# Fitting a minibinder to a CoA-binding protein

A tryptophan on one of the target's helices offers a broad aromatic face to any binder that approaches this site. Around it lie loops containing proline, valine and glycine, and farther along comes a charged stretch beside a phenylalanine. The target is a CoA-binding protein from a Chloroflexota bacterium, and the binder is a 66-residue miniprotein. All structures and binding effects here are computed, and none is measured.

Target sequence: MRGIIDEAINHKIWAIVGASENTEKFGNRIYRNLKQAGYTVYGVNPNAESVDGDPIYPTLKDLPEKPDVVDVVVPSWVGRRVATEAAELGIPIFWLQPGAESEELIAYATELGLQVIHHHCAMVEKKVWPGGVHVSAHEA

Starting binder: DEDDYRFYRRYMRLRREFKRLANNPEFRRLLAADDDSEYGNRGDDISIPDYSFRTLARIIARVLGR

The two are predicted to dock like this:
Amino acid sequence: MRGIIDEAINHKIWAIVGASENTEKFGNRIYRNLKQAGYTVYGVNPNAESVDGDPIYPTLKDLPEKPDVVDVVVPSWVGRRVATEAAELGIPIFWLQPGAESEELIAYATELGLQVIHHHCAMVEKKVWPGGVHVSAHEA
Amino acid sequence: DEDDYRFYRRYMRLRREFKRLANNPEFRRLLAADDDSEYGNRGDDISIPDYSFRTLARIIARVLGR
């Protein structure tokens, strides 16, 4: 799994499934954290319209460009539909944030041919791109 | 940054408590009564990403007598 994590953090274009305006939710924090670090992030949430001043898209299919990583911050039964869509679109990396995983979802996404990350947090593993915020707890 | 790392550590602590309390009837009752769920519950299934940090912390603290 470390090799997949290293690959994922070196891809600049991410989708955050579960992003919303609610600053008390993990999806909002992850979105803002990666955006500040210089990633190109898109929020995906059929029940939300914007996050951190940016538009949110209802589905992965609606994104203006194909992400290299889908970061999942939704319940596992929602994540199953996301895995199907990611595989159909040829998105290679499926990152289940802590709490979004289940044994069934990990197995399903793996069977679809996705490279699955689980039990790791993108905020911890991320890099900082040129022009991003330099100070990060996981960089110390 | 420091705030993000502190948030992550608090989230992981809350996740651990959530898993421990997942079958506790009072915990489930209090979660069901809260309107914070964005994706809705599926039968007996509950999921930590569906709730805000504040809601989880408050309910966990109440159930644990803190």

The binder's first helix lies against the target's Phe26 and Pro98, its long loop runs past the target's Lys25, Pro75 and Trp77, and its third helix begins at the target's Glu24. Each candidate makes replacements in the binder and is compared with the incumbent, the best design so far.

## The long loop

Q: Binder Glu38 forms a salt bridge with the target's Lys25 and a hydrogen bond with Asn45, while the backbone of binder Asp50 also bonds to Lys25. What happens with glutamate 38 to phenylalanine plus aspartate 50 to proline?

A: Predicted binding is reduced, and the candidate has no reliable pose. Phenylalanine cannot pair with a charge, and proline restricts the backbone, so either could disturb the hold on Lys25.

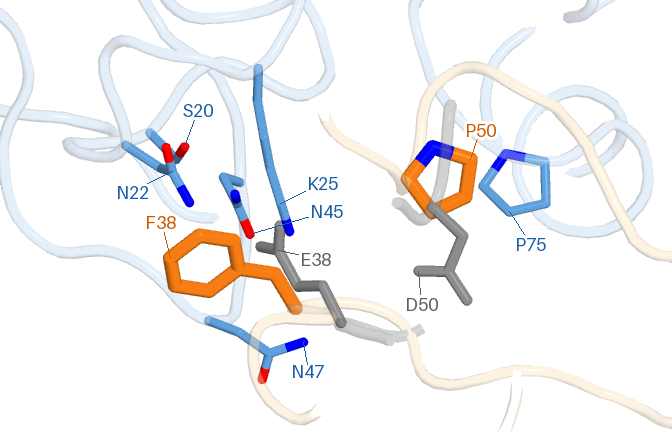
Glutamate 38 to phenylalanine and aspartate 50 to proline near the target's Lys25 and Asn45, with old side chains gray, new ones orange and target residues blue. The close-ups each come from a single predicted structure, whose polar contacts are dashed; a bond that most other predictions lack is treated as absent in the text.

Q: Binder Ser47 rests against the target's Pro75 and Trp77. What does serine 47 to lysine do?

A: Predicted binding is greatly reduced, with no trustworthy placement of the binder. A long, charged side chain is probably hard to fit where a small one meets these rings.

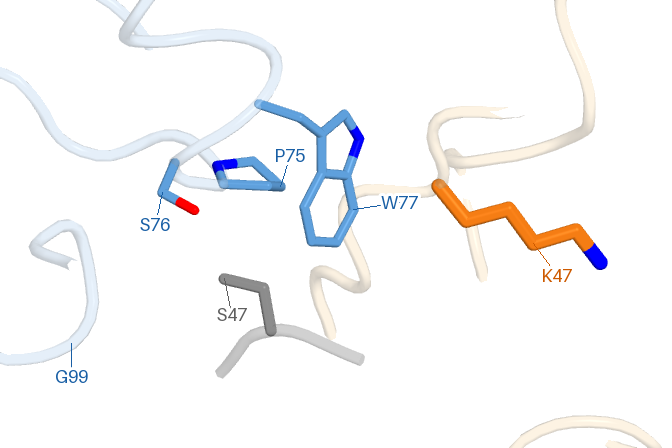
Serine 47 to lysine, laid onto the earlier design's pose, beside the target's Pro75 and Trp77.

## The first helix and the chain's tip

Q: Binder Asp1 only grazes the target's Ser136. How does aspartate 1 to methionine fare?

A: Predicted binding is essentially unchanged, and the incumbent stays. The methionine finds no lasting partner, which suggests that the tip contributes little.

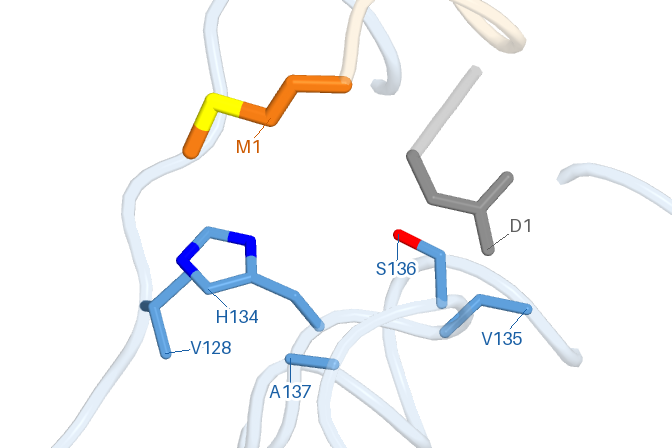
Aspartate 1 to methionine near the target's Val135 and Ser136.

Q: Binder Arg15 lies on the target's Pro98 and Gly99 and makes a salt bridge with Glu101. What follows from arginine 15 to tyrosine?

A: Predicted binding is improved, and this becomes the incumbent. Tyr15 covers the same proline and glycine and hydrogen-bonds to Glu101. Glycine leaves the target's backbone exposed, so a flat ring with a polar tip may suit this patch better than a flexible arginine. Elsewhere, the backbone of binder Asp3 gains a bond to the target's Arg29, while binder Arg54 loses its salt bridge to Glu24.

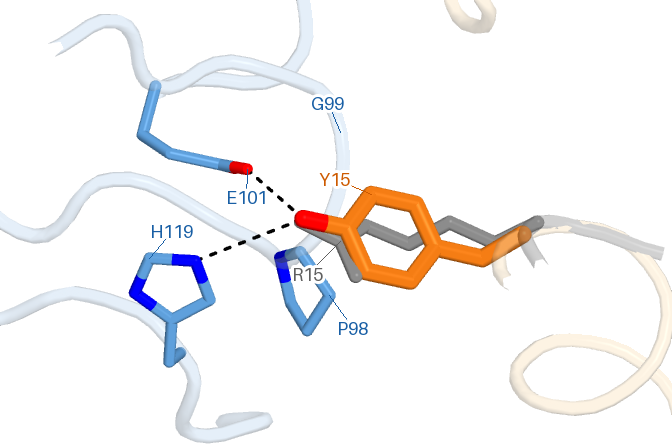
Arginine 15 to tyrosine beside the target's Pro98, Gly99 and Glu101.

Q: In this incumbent, binder Asp1 touches the target's Val135, and binder Ser52 brushes Glu24 and Lys25. What about aspartate 1 to tyrosine with serine 52 to glutamine?

A: The pair leaves predicted binding much reduced and the pose uncertain. Since the tip accepts methionine, crowding by the longer Gln52 is a reasonable suspicion, though the tyrosine cannot be cleared.

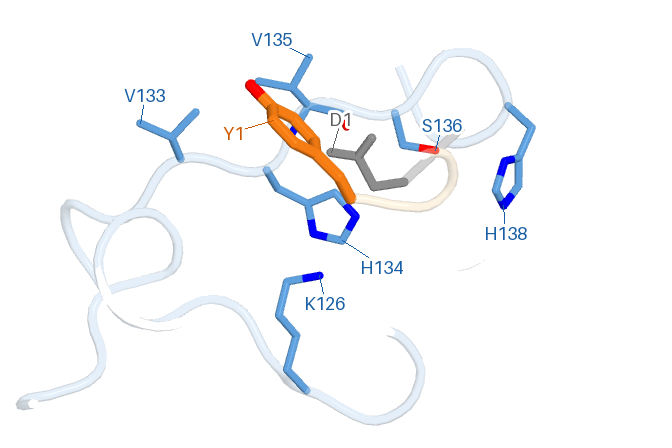
Aspartate 1 to tyrosine, laid onto the earlier design's pose, near the target's Val135 and Ser136.

## Around the target's Trp77

Q: What does serine 47 to alanine do at the binder's contact with the target's Pro75 and Trp77?

A: Predicted binding is reduced. Ala47 meets both rings just as serine does, so the local contacts do not explain the result. With lysine also disfavored, small size alone seems insufficient, and the serine hydroxyl may help shape the loop.

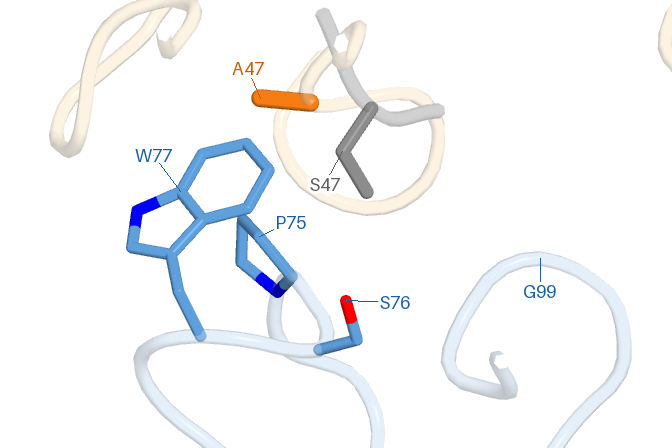
Serine 47 to alanine against the target's Pro75 and Trp77.

Q: Binder Glu2 hardly reaches the target's Ala137, and binder Asp45 leans on Trp77. How do glutamate 2 to phenylalanine and aspartate 45 to leucine work together?

A: They give reduced predicted binding. Phe2 has no consistent contact, and Leu45 still leans on Trp77, while the binder's Asp3 and Asp4 lose their polar links to the target's Arg29. Removing negative charge near that arginine could matter, as could altering the loop.

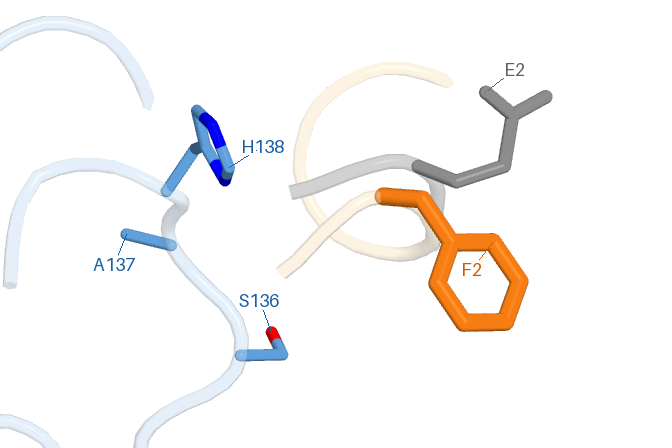
Glutamate 2 to phenylalanine near the target's Ala137 and His138.

Q: Binder Phe7 sits against the target's Phe26 and Arg29, and binder Arg42 lies along Trp77. What comes of phenylalanine 7 to tyrosine and arginine 42 to glutamine?

A: Predicted binding is about unchanged, so neither is kept. Tyr7 preserves the ring's contacts and also reaches the target's Met123, and Gln42 stays on Trp77. Both new side chains appear able to do the old packing jobs.

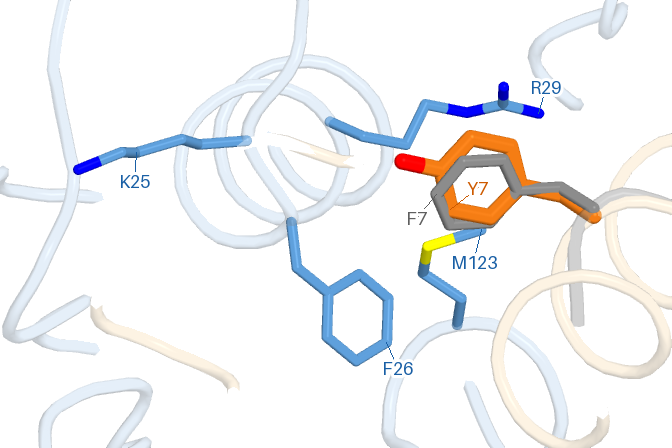
Phenylalanine 7 to tyrosine among the target's Phe26, Arg29 and Met123.

## The target's Glu24 and neighboring surfaces

Q: Binder Phe53 makes a backbone-to-backbone hydrogen bond with the target's Glu24 and nestles against Glu24, Lys25 and Phe26. What is the effect of phenylalanine 53 to histidine, joined by glutamate 2 to tyrosine at the faint contact with the target's Ala137?

A: Here predicted binding is reduced. His53 retains the backbone bond but loses the packing, and Tyr2 settles on nothing. Histidine's polarity may suit this spot poorly, but this candidate also puts an aromatic ring in place of Glu2, and the effects cannot be separated.

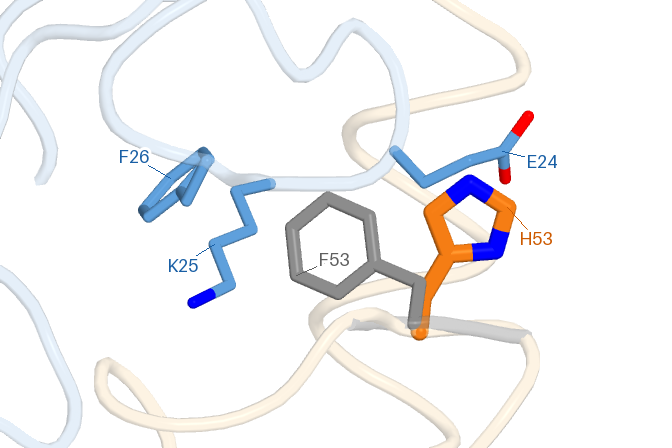
Phenylalanine 53 to histidine beside the target's Glu24, Lys25 and Phe26.

Q: Binder Asp3 bonds through its backbone to the target's Arg29. What results from aspartate 3 to serine, along with phenylalanine 53 to methionine at the target's Glu24 to Phe26 stretch?

A: Predicted binding is improved, and both replacements carry forward. Each position keeps its backbone bond, and binder Arg54 regains its salt bridge with the target's Glu24. Met53 gives up the ring's packing just as histidine does, so that packing is apparently dispensable. The restored charge pair may help, but neither replacement can take sole credit.

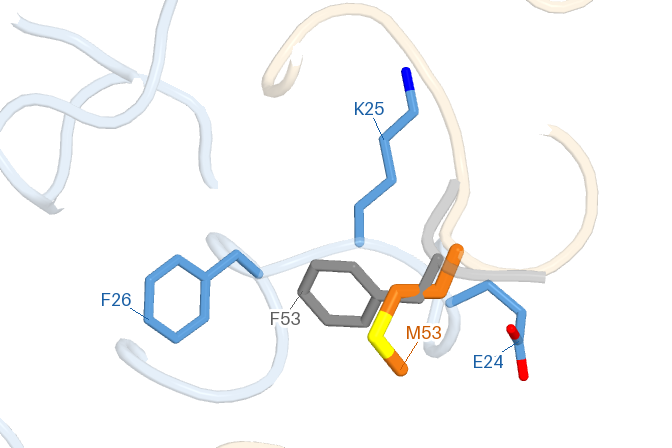
Phenylalanine 53 to methionine beside the target's Glu24, Lys25 and Phe26.

Q: Binder Tyr5 touches the target's Ala137 and His138, and binder Pro49 sits on Val73, Val74, Gly99 and Ala100. Where do tyrosine 5 to aspartate and proline 49 to valine lead?

A: To improved predicted binding and a new incumbent containing both. Asp5 has no stable partner, while Val49 keeps the two valines and Gly99 and exchanges Ala100 for Pro75. A branched, nonpolar side chain plausibly fits this hydrophobic patch well, although its effect is not isolated. The gain comes even as binder Arg54 again loses its salt bridge.

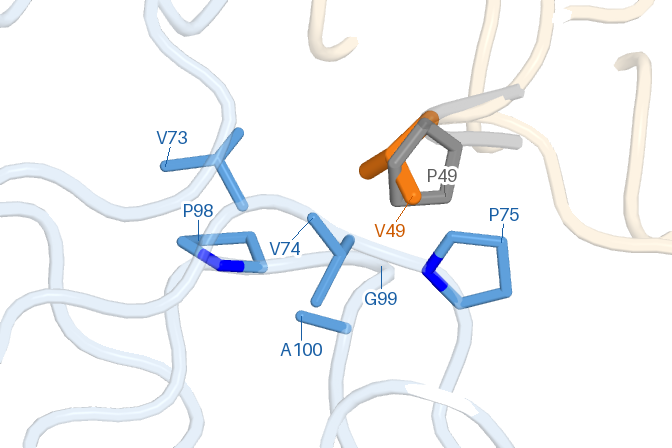
Proline 49 to valine among the target's Val73, Val74, Pro75 and Gly99.

Q: The binder's Ser3 and Met53 use their backbones to bond with the target's Arg29 and Glu24, respectively. What changes with serine 3 to tryptophan and methionine 53 to threonine?

A: Predicted binding is reduced. Trp3 lies against Arg29 but loses the hydrogen bond, while Thr53 keeps its backbone bond and adds another bond to the backbone of Glu24. The lost link to Arg29 may be costly, or threonine, which tends to disfavor helices, may sit less well than methionine.

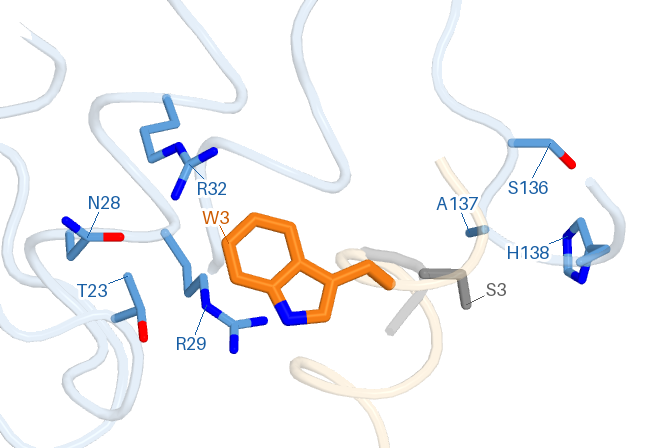
Serine 3 to tryptophan next to the target's Arg29.

## The target's Pro98 and Lys25

Q: Binder Tyr15 covers the target's Pro98 and Gly99 and bonds to Glu101. Binder Asp50 touches Pro75 and bonds to Lys25 through its backbone. How does the design respond to tyrosine 15 to leucine with aspartate 50 to glutamate?

A: Predicted binding is sharply reduced, and the binder shifts on the target. Leu15 keeps the packing but cannot bond to Glu101, Glu50 makes no lasting contact, and binder Glu38 lets go of the target's Lys25 and Asn45. Losing polar anchors in separate regions probably loosens the whole arrangement.

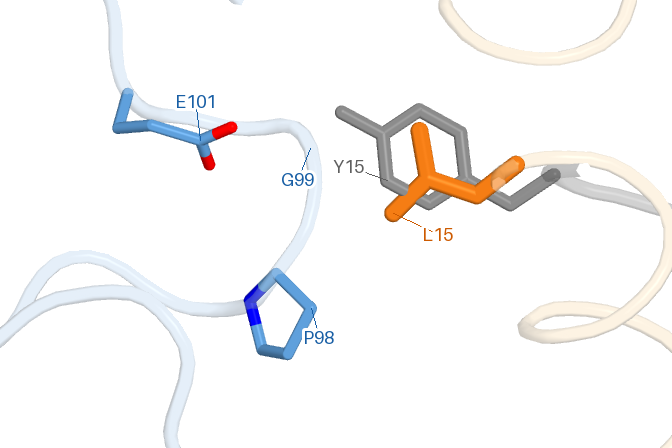
Tyrosine 15 to leucine beside the target's Pro98, Gly99 and Glu101.

Q: Binder Asp5 has no regular partner, whereas binder Tyr8 meets the target's Phe26, Cys121, Met123 and Val124. What do aspartate 5 to serine and tyrosine 8 to leucine bring?

A: Predicted binding remains roughly unchanged, and the incumbent stands. Ser5 bonds to the backbone of the target's Ser136 and His138. Leu8 keeps Phe26 and Cys121 but trades its other partners for Ala137, His138 and Glu139. The new contacts may simply offset the old.

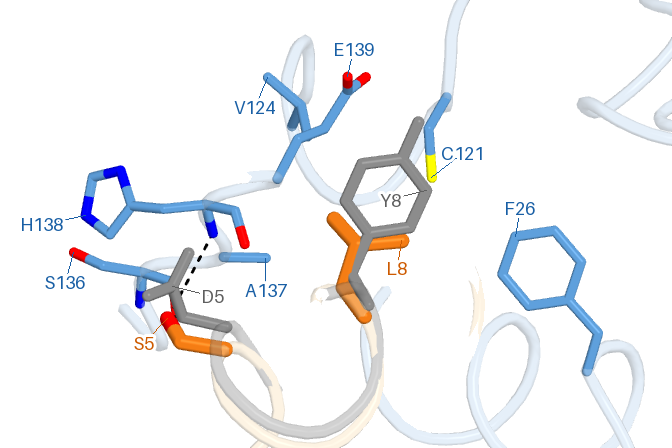
Tyrosine 8 to leucine and aspartate 5 to serine near the target's Phe26, Cys121, Ser136 and His138.

Q: Binder Tyr11 lies against the target's Phe26 and Pro98 and hydrogen-bonds to the backbone of Pro98, while binder Ser52 touches Glu24. What happens with tyrosine 11 to isoleucine plus serine 52 to threonine?

A: Predicted binding is greatly reduced, and no dependable pose emerges. Isoleucine lacks both the ring and the hydroxyl, a likely cost. Still, this candidate also enlarges Ser52, as did an earlier one with a similar outcome.

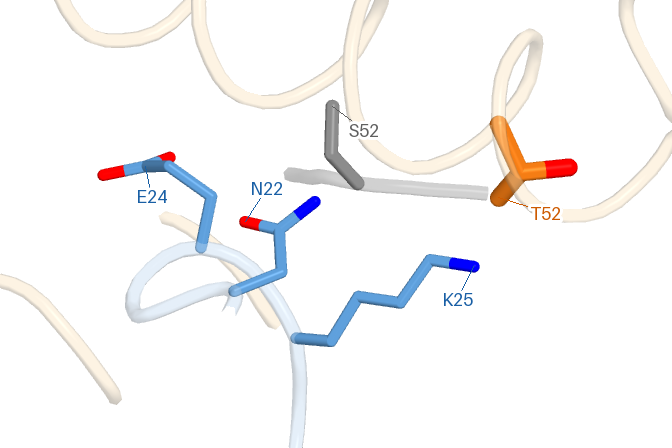
Serine 52 to threonine, laid onto the earlier design's pose, beside the target's Glu24 and Lys25.

Q: Binder Met12 rests on the target's Pro98, and binder Tyr51 skims Lys25. How do methionine 12 to arginine and tyrosine 51 to phenylalanine fare?

A: With predicted binding about unchanged, neither is adopted. Arg12 loses steady contact and Phe51 still only skims the lysine, suggesting that both positions are peripheral.

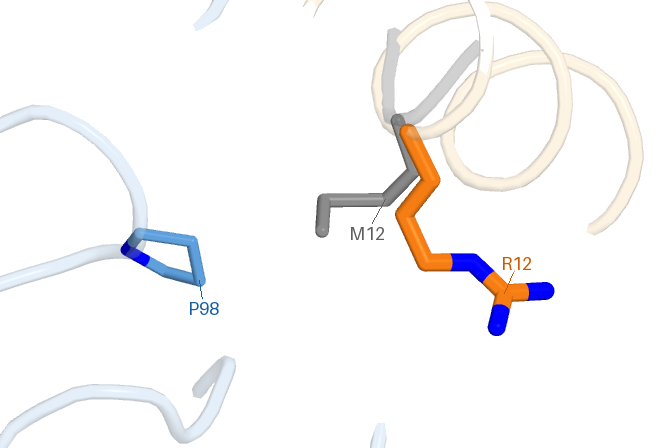
Methionine 12 to arginine near the target's Pro98.

Q: Binder Glu38 pairs with the target's Lys25, bonds to Asn45 and touches Asn47. What follows from glutamate 38 to aspartate, together with tyrosine 11 to methionine at the target's Phe26 and Pro98?

A: The result is strongly reduced predicted binding. Met11 keeps the packing but loses the bond to Pro98's backbone. The shorter Asp38 keeps the salt bridge and makes a backbone bond to Asn47, but no longer holds Asn45. Either missing hydrogen bond could matter, and both Tyr11 replacements remove the same hydroxyl.

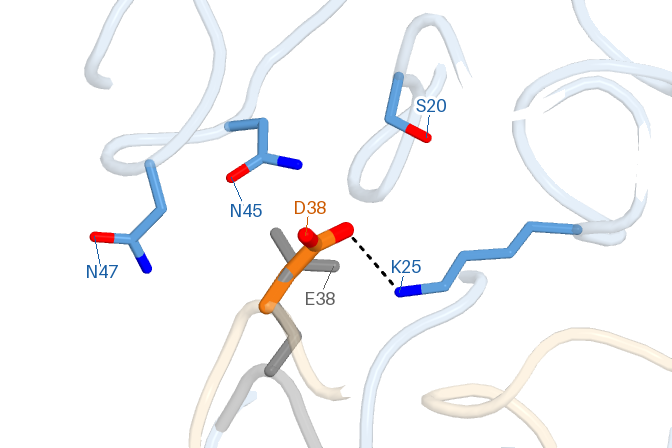
Glutamate 38 to aspartate among the target's Lys25, Asn45 and Asn47.

## The second helix and the start of the loop

Q: Neither Asp34 nor Ser37 of the binder is in steady contact with the target. What is the effect of aspartate 34 to serine and serine 37 to alanine?

A: Predicted binding is improved, and both are kept. The new residues also stay clear of the target, so direct contacts offer no explanation. Farther along, binder Val49 gains a backbone bond to the target's Lys25 and binder Asp50 leaves Pro75, hinting that the loop settles differently.

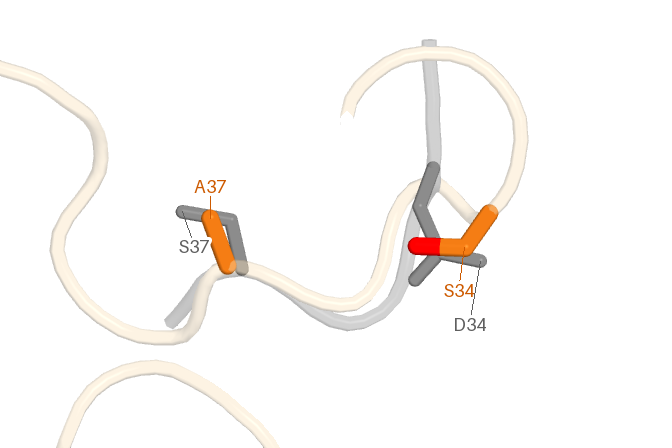
Aspartate 34 to serine and serine 37 to alanine, with no target residue close enough to be drawn.

## The whole interface

This last candidate is the best overall, with a confidently modelled interface and predicted binding greatly improved over the start. It carries Ser3, Asp5, Tyr15, Ser34, Ala37, Val49 and Met53.

Final binder: DESDDRFYRRYMRLYREFKRLANNPEFRRLLAASDDAEYGNRGDDISIVDYSMRTLARIIARVLGR

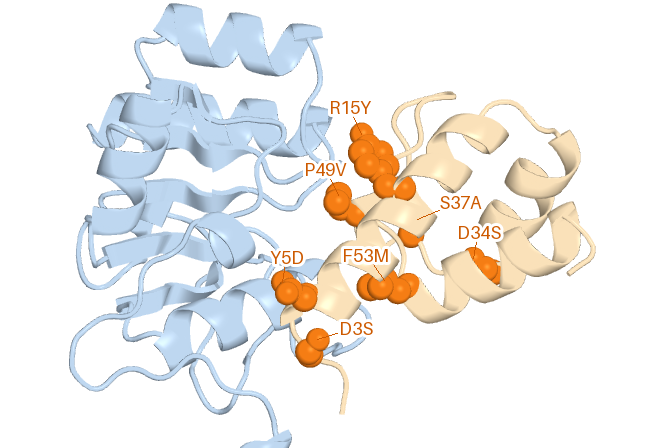
The final complex, with the target pale blue, the binder pale orange and side chains that differ from the start as orange spheres.

On the first helix, the predictions favor rings with polar tips: binder Tyr11 bonding to the backbone of the target's Pro98, and binder Tyr15 covering Gly99 while reaching Glu101. Binder positions 7 and 8 supply hydrophobic packing on the target's Phe26, with some latitude in shape.

In the binder's loop, they favor serine at 47 against the target's Pro75 and Trp77, valine at 49 on Val73 and Val74, and glutamate at 38, long enough to hold both Lys25 and Asn45. Binder Asp50 and Met53 present backbone groups to the target's Lys25 and Glu24.

The predictions argue against lysine or alanine at binder position 47. On the weaker evidence of paired replacements, they also discourage enlarging Ser52, replacing Glu38 or Asp50, putting purely nonpolar side chains at 11 or 15, and adding aromatic bulk at the binder's tip.